# Nanobody variants against a Rhizobium/Agrobacterium response regulator domain

The target was a response regulatory domain-containing protein from the Rhizobium/Agrobacterium group.

Target sequence: MTLISKLPLPISRVLVLEDNFLIALDAEDMLRKLGVLHVEIAVNLAQASALLSENAFDFALLDVDLGHETSFGFAERLAGQGIAFGFVSGYDEGADFPPALRARARLSKPFDEEMLRAFLIAVLETSSDLKASRG

Starting nanobody, numbered sequentially rather than by an antibody scheme: QLQLVESGGGLVQAGGSLRLSCTASGFTQVMGWFRQGPGKEREFVASISIRSGKTYYADSVKGRFTISRDNAKNTLYLQMNSLKSEDTAVYYCAAFSVDEGGGGRATRYWGKGTRVTVSS

The predicted pose of the binder on its target:
Amino acid sequence: MTLISKLPLPISRVLVLEDNFLIALDAEDMLRKLGVLHVEIAVNLAQASALLSENAFDFALLDVDLGHETSFGFAERLAGQGIAFGFVSGYDEGADFPPALRARARLSKPFDEEMLRAFLIAVLETSSDLKASRG
Amino acid sequence: QLQLVESGGGLVQAGGSLRLSCTASGFTQVMGWFRQGPGKEREFVASISIRSGKTYYADSVKGRFTISRDNAKNTLYLQMNSLKSEDTAVYYCAAFSVDEGGGGRATRYWGKGTRVTVSS
Repeated sequence: MTLISKLPLPISRVLVLEDNFLIALDAEDMLRKLGVLHVEIAVNLAQASALLSENAFDFALLDVDLGHETSFGFAERLAGQGIAFGFVSGYDEGADFPPALRARARLSKPFDEEMLRAFLIAVLETSSDLKASRG
Repeated sequence: QLQLVESGGGLVQAGGSLRLSCTASGFTQVMGWFRQGPGKEREFVASISIRSGKTYYADSVKGRFTISRDNAKNTLYLQMNSLKSEDTAVYYCAAFSVDEGGGGRATRYWGKGTRVTVSS
């Protein structure tokens, strides 16, 4: 077994918003292997909102399609709070993204652990710059 | 699309050293090396963030391998020291790109690989 090195910034708590619980568990396993200490899974917007009110998240991984709703509104809430996030999608549909979110990073399903690592590096380093410019 | 060209593979005695190179044709955010040994699945070896320069290594190579990048040449290197027979593999350069400017889908690109054989 090869242990994967830690992420570029210490991230302690990650929210996974994904309506397929088996996919969410797989993502949690990968995140823990990458060194994330706490992973909270939400399978819908109500759970995600409750977890956000109760926890300080360093990053959120957001499935775009949650069945009868999308994660876009929740993503805009995270952006307003300065919380880093990235989208997970089964399609490349940039034209369907609201203008405020078109430049946000997205990871196509399926993905493996090293794709997730590279994605997190890219997003977290960009979000760190955004926090620094705002602070 | 993004092109990755590896070089530097070859035959080397156990305990020896070898340096792999990979030149990328365009912008990337993370570059790295993977390898596939005989009868094994492809495994992660090392990666580097282009922006921060921070490096990541598989435990099996930590302390023996060093990943680095020449920004001027857009070239990734893997310095392999204290080579062992279990390091025998085809080594693949990989690049990861997230396009922030136009709908930022993460994409992984592979080189064709360069063979490293470590004789005992």

All the structures and binding outcomes here were predicted by computation, and none was measured.

## Trial 1: R51Y

We began in the nanobody's CDR2 loop, where R51 rested against the target's helical residue D129 and formed a salt bridge with it. With tyrosine in its place, predicted affinity was far lower. The model could no longer place the binder reliably, perhaps because a neutral ring could not replace the charge pair. The starting design remained the running best.

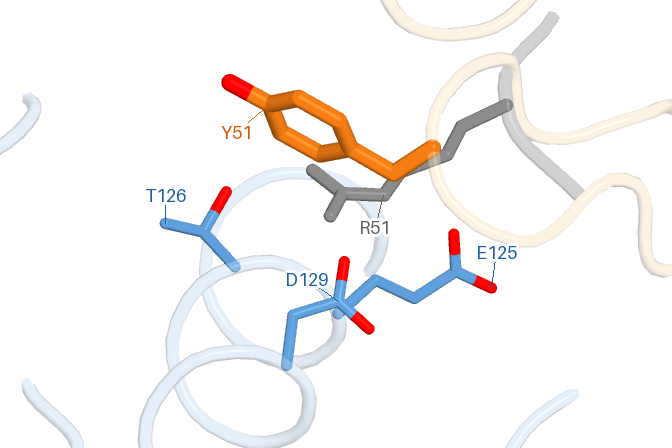
R51Y near target E125, T126 and D129, with the old side chain in gray, the new one in orange and target residues in blue. In every panel, a dashed line is a polar contact in that particular model; a bond that most other predictions lack is treated as absent in the text.

## Trial 2: G103D

Over in CDR3, binder G103 made a backbone hydrogen bond to R106, on a target strand. An aspartate here ranked better, and G103D was carried forward. The same hydrogen bond persisted, so the contacts alone did not explain the gain. Aspartate may have restrained a glycine-rich loop, or its charge may have suited the nearby arginine.

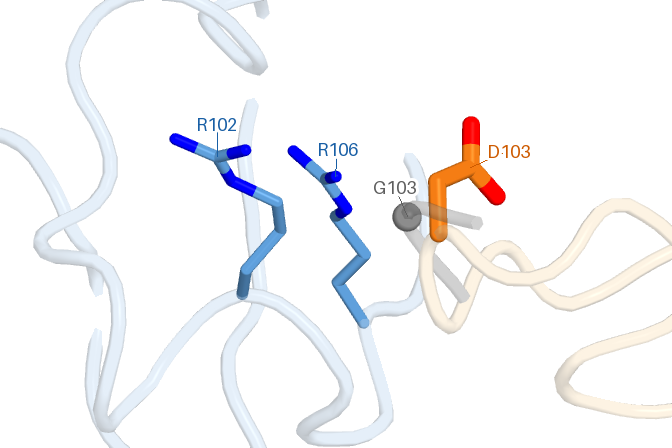
G103D, shown with target R102 and R106.

## Trial 3: R51N

In the new running best, binder R51 lay against target E125 and D129, still forming its salt bridge with the latter. Mutation to asparagine was predicted to be strongly deleterious and was dropped. N51 only grazed E125, although binder F96 picked up a contact with target A122. A short, neutral amide probably lacked both the reach and the charge for this acidic patch.

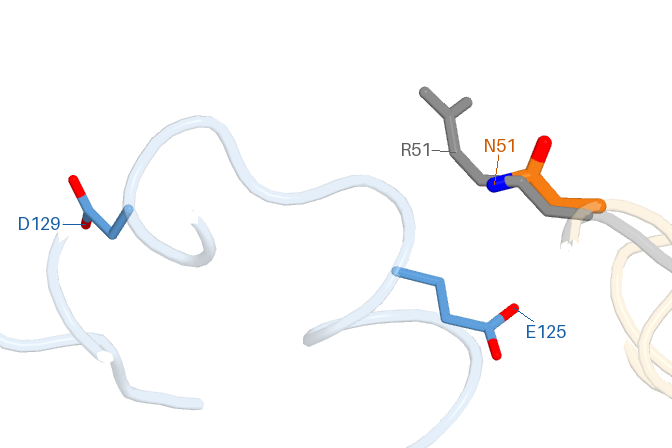
R51N beside target E125 and D129.

## Trial 4: R51G

What about removing that side chain altogether, with its contacts to target E125 and D129? Glycine ranked worse than the running best, so arginine stayed. G51 scarcely reached E125, and the salt bridge was gone, the likely cost shared by all three replacements. The contacts did not show why glycine fared less badly than the others.

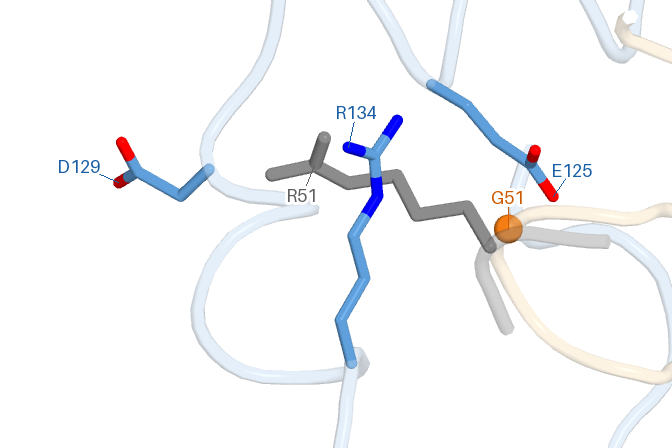
R51G with target E125, D129 and R134.

## Trial 5: S49Y

Close by, binder S49 formed a hydrogen bond with E125 on the same target helix. The tyrosine variant underperformed badly in silico and was set aside. It gave no dependable binding pose. Both side chains carry a hydroxyl, but tyrosine holds it much farther out, on a ring that probably did not fit the space.

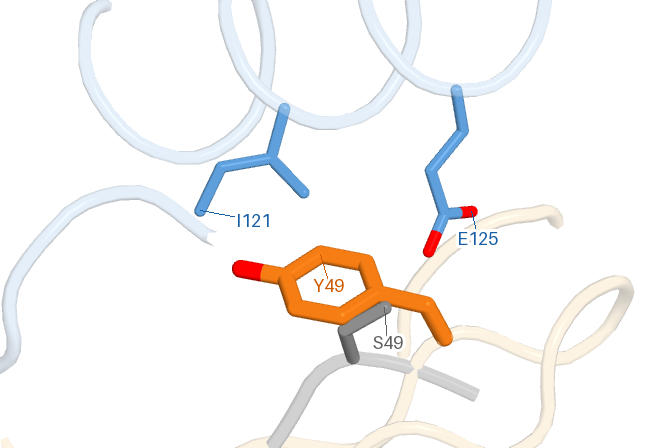
S49Y next to target I121 and E125.

## Trial 6: K54S

Binder K54, also in CDR2, just brushed L7 and P8 in a target loop. Shortening it to serine gave higher predicted affinity, and K54S joined G103D in the running best. Yet S54 made no lasting contact with the target. The benefit may have come from shedding a long, positively charged side chain that had no acidic partner.

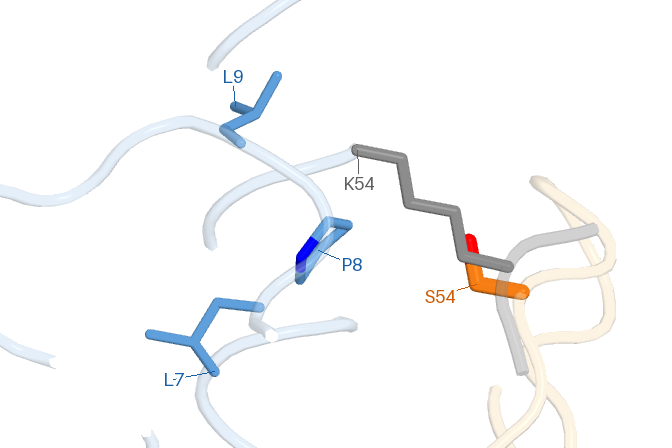
K54S alongside target L7, P8 and L9.

## Trial 7: R108E

Near the end of CDR3, binder R108 formed a salt bridge with target D112 and leaned on target M115. Reversing its charge with glutamate made the design far less likely to bind, by the model, and the mutation was discarded. No trustworthy pose emerged. An acid facing D112 would presumably have turned attraction into repulsion.

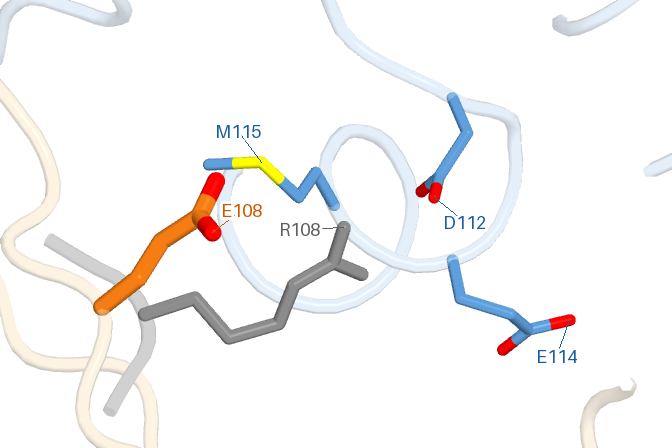
R108E laid onto the earlier design's pose, with target D112, E114 and M115.

## Trial 8: D103E

Here binder D103, with its backbone hydrogen bond to target R106, was lengthened by one carbon to glutamate. The mutation was predicted to be neutral, and the running best kept aspartate. E103 engaged R106 through a salt bridge instead, so one interaction seemed to have been traded for another of similar worth.

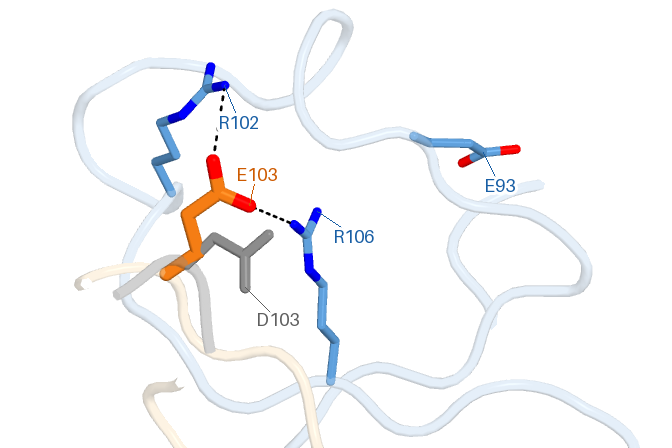
D103E among target E93, R102 and R106.

## Trial 9: R108S

We returned to binder R108, the partner of target D112 and M115, this time with a small, uncharged serine. The variant ranked far worse and was not kept. Its placement on the target was uncertain, as with glutamate. Repulsion alone could not account for both results, which suggested that the arginine's own charge and reach mattered.

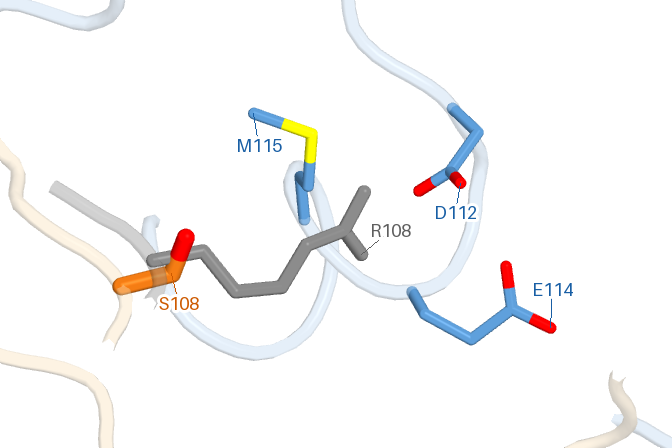
R108S near target D112, E114 and M115.

## Trial 10: F96L

At the base of CDR3, binder F96 sat against A118 and F119 on the target helix. Leucine preserved the hydrophobic character while removing the ring. Predicted affinity fell sharply, so phenylalanine stayed. There was no reliable complex to inspect, but a smaller, branched side chain may have covered this nonpolar surface too poorly.

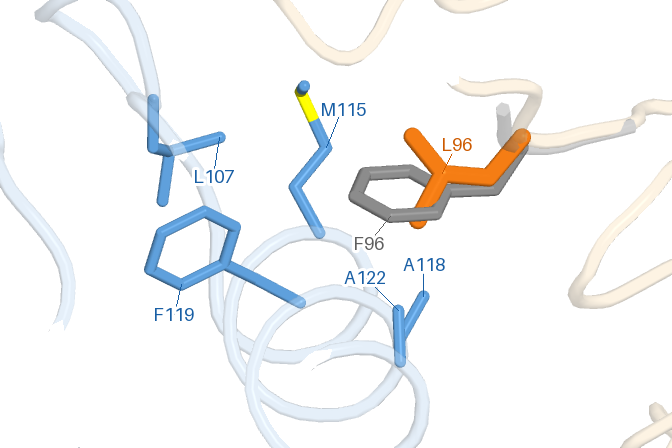
F96L laid onto the earlier design's pose, with target L107, M115, A118, F119 and A122.

## Trial 11: E100F

Farther along CDR3, binder E100 had no consistent contact with the target. The phenylalanine variant outperformed the running best in silico, and E100F was carried forward with G103D and K54S.

The new ring settled against target A105, in a loop, and A122 and T126, on the helix. Binder F96 also gained a contact with target L107. The likely explanation was that an idle charged residue had given way to one able to bury a largely nonpolar patch.

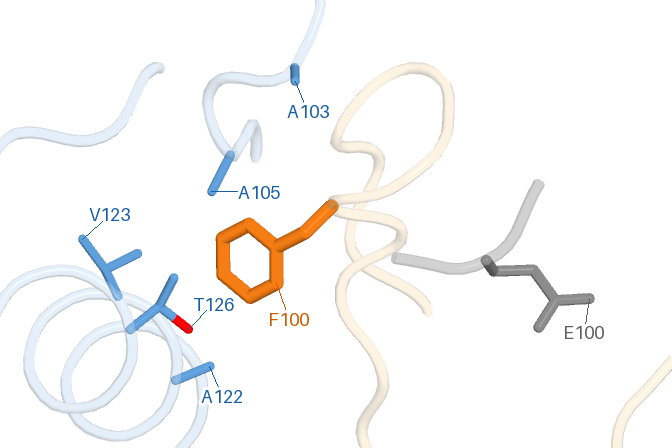
E100F with the old binder laid onto the new pose, showing target A103, A105, A122, V123 and T126.

## Trial 12: Y56D

Just past CDR2, binder Y56 lay across target L7, R117 and I121. Aspartate left predicted affinity about the same, and tyrosine was retained.

The contacts, though, changed considerably. D56 touched target K6 and formed salt bridges with K6 and R117, while binder S47 gained a hydrogen bond to R117. Those gains were plausibly offset by the lost ring packing and by the aspartate's closeness to another acid, target E114.

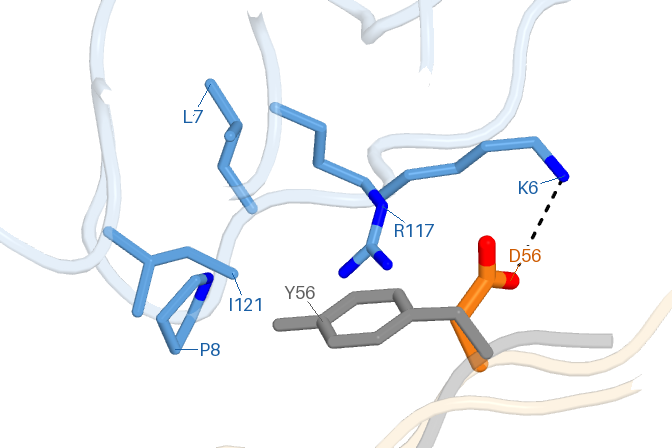
Y56D with target K6, L7, P8, R117 and I121.

## Trial 13: V30Y

In CDR1, binder V30 nestled against A118 and I121 of the target helix. Enlarging it to tyrosine was predicted to be deleterious, so valine remained. Y30 kept both contacts and reached target R117 as well, so lost contacts did not explain the result. The bulky ring may have fitted awkwardly where valine already sufficed.

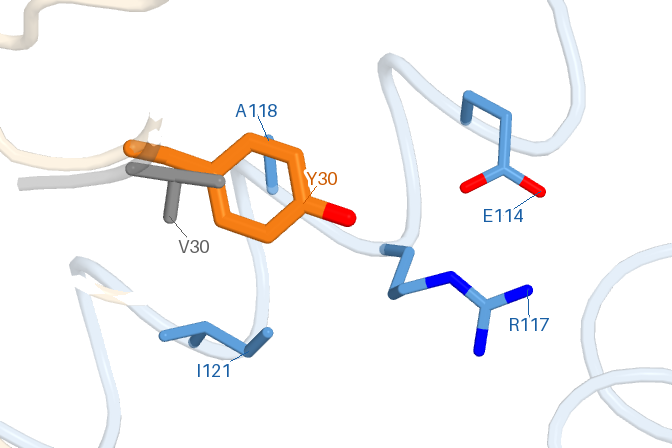
V30Y beside target E114, R117, A118 and I121.

## Trial 14: G101E

Binder G101, in CDR3, had no stable partner on the target. With glutamate there, the design ranked about the same, leaving the running best unchanged. E101 found no partner either. Its side chain probably faced solvent, where a charge would have made little difference.

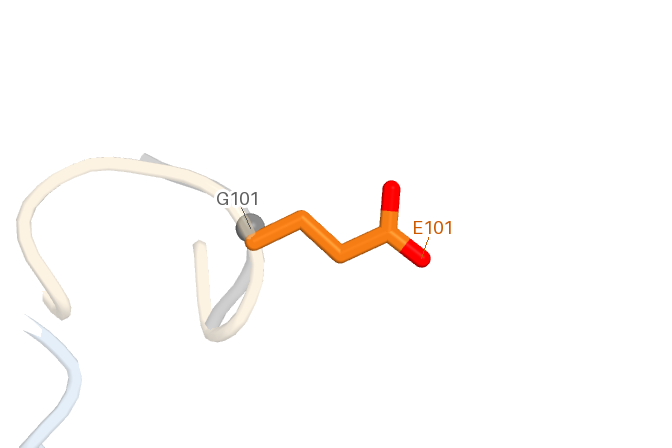
G101E, with no target residue close enough to be drawn.

## Trial 15: F96Y

By now, binder F96 touched target L107, M115, A118 and F119. Adding a hydroxyl to make tyrosine was predicted to be neutral, and the mutation was not adopted. Y96 held on to M115 and A118 but exchanged L107 and F119 for target E114. Set beside the leucine result, this suggested that an aromatic ring mattered more than its exact neighbors.

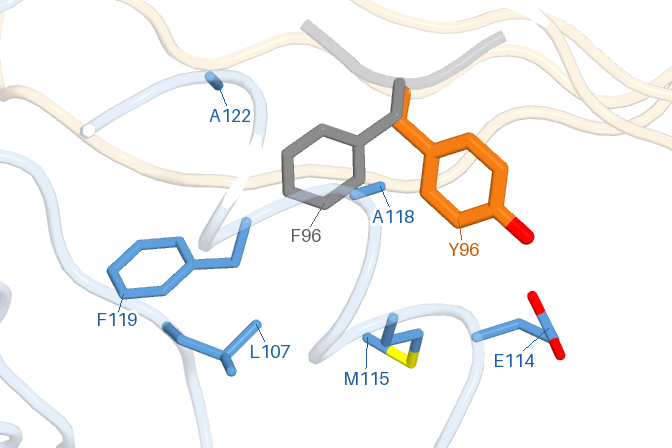
F96Y amid target L107, E114, M115, A118, F119 and A122.

## Trial 16: F96D

Aspartate then replaced that same binder phenylalanine, among target L107, M115, A118 and F119. By the model, this variant was much less likely to bind, and F96 stayed. No convincing pose was found. Besides removing the ring, the mutation presumably put a charge in nonpolar surroundings, where it would have been costly to bury.

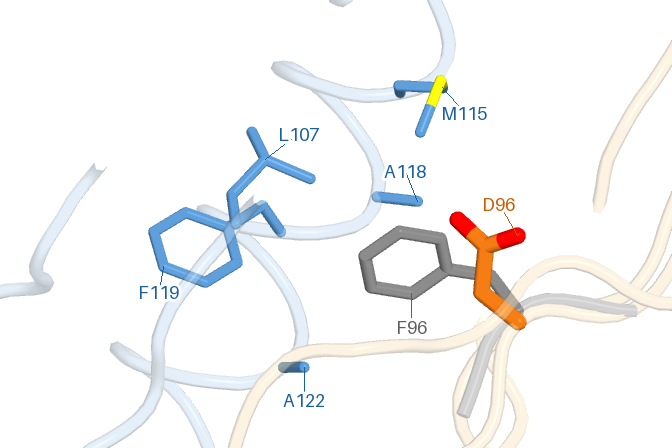
F96D laid onto the earlier design's pose, with target L107, M115, A118, F119 and A122.

## Trial 17: S54V

Back in CDR2, binder S54 made only glancing contact with target P8. Valine performed about equally in silico, so serine was kept. V54 had no persistent target contact, and its added hydrophobic surface apparently found nothing to cover.

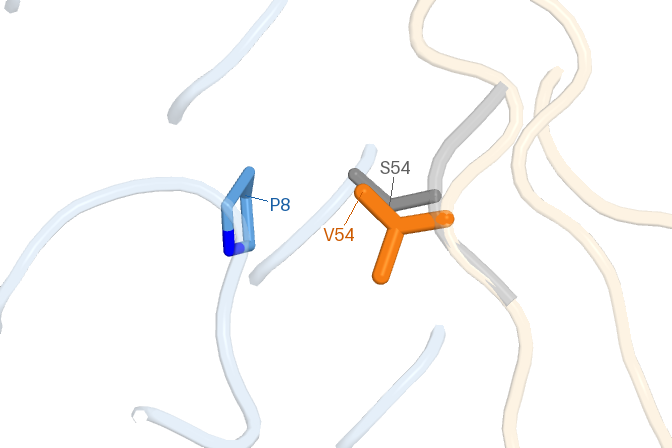
S54V near target P8.

## Trial 18: S54N

Binder S54, still just within reach of target P8, was also mutated to asparagine. Predicted affinity was essentially unchanged, and the running best stood. N54 likewise only skimmed P8. With serine, valine and asparagine all ranking alike, the earlier gain probably owed more to losing lysine than to anything particular about serine.

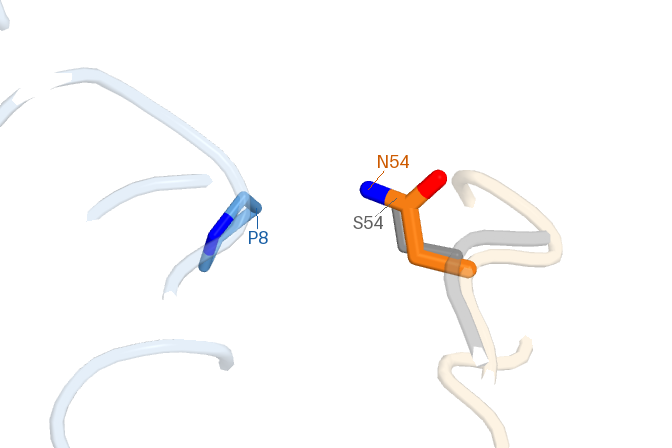
S54N, shown with target P8.

## The overall best: K54S, E100F and G103D

The best design in the series carried these three mutations. It ranked far better than the start, and its interface was predicted with confidence.

Its sequence was: QLQLVESGGGLVQAGGSLRLSCTASGFTQVMGWFRQGPGKEREFVASISIRSGSTYYADSVKGRFTISRDNAKNTLYLQMNSLKSEDTAVYYCAAFSVDFGGDGRATRYWGKGTRVTVSS

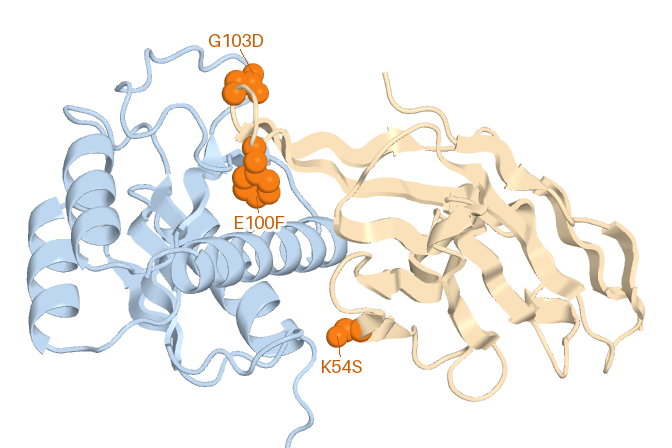
The whole final complex, with the target in pale blue, the binder in pale orange and the side chains that differ from the start as orange spheres.

So what did this target want from a binder? The predictions favored nonpolar packing along its helix and the adjoining surface. On the binder, that meant an aromatic ring at 96, phenylalanine at 100 and a compact valine at 30. They also favored an arginine at each end of that surface, with binder R51 paired to target D129 and binder R108 to target D112. Small hydroxyl side chains, binder S49 and S52, supplied hydrogen bonds to target E125.

Along the target strand, binder G104 and A106 made backbone hydrogen bonds with target R106, though neither was varied. Either acid suited binder position 103. At 54, the model preferred a modest, uncharged residue to lysine, and it tolerated an acid at 56 or 101.

The changes to avoid, by these predictions, were replacing either of those arginines, removing the ring at 96, and putting a bulky tyrosine at 30 or 49.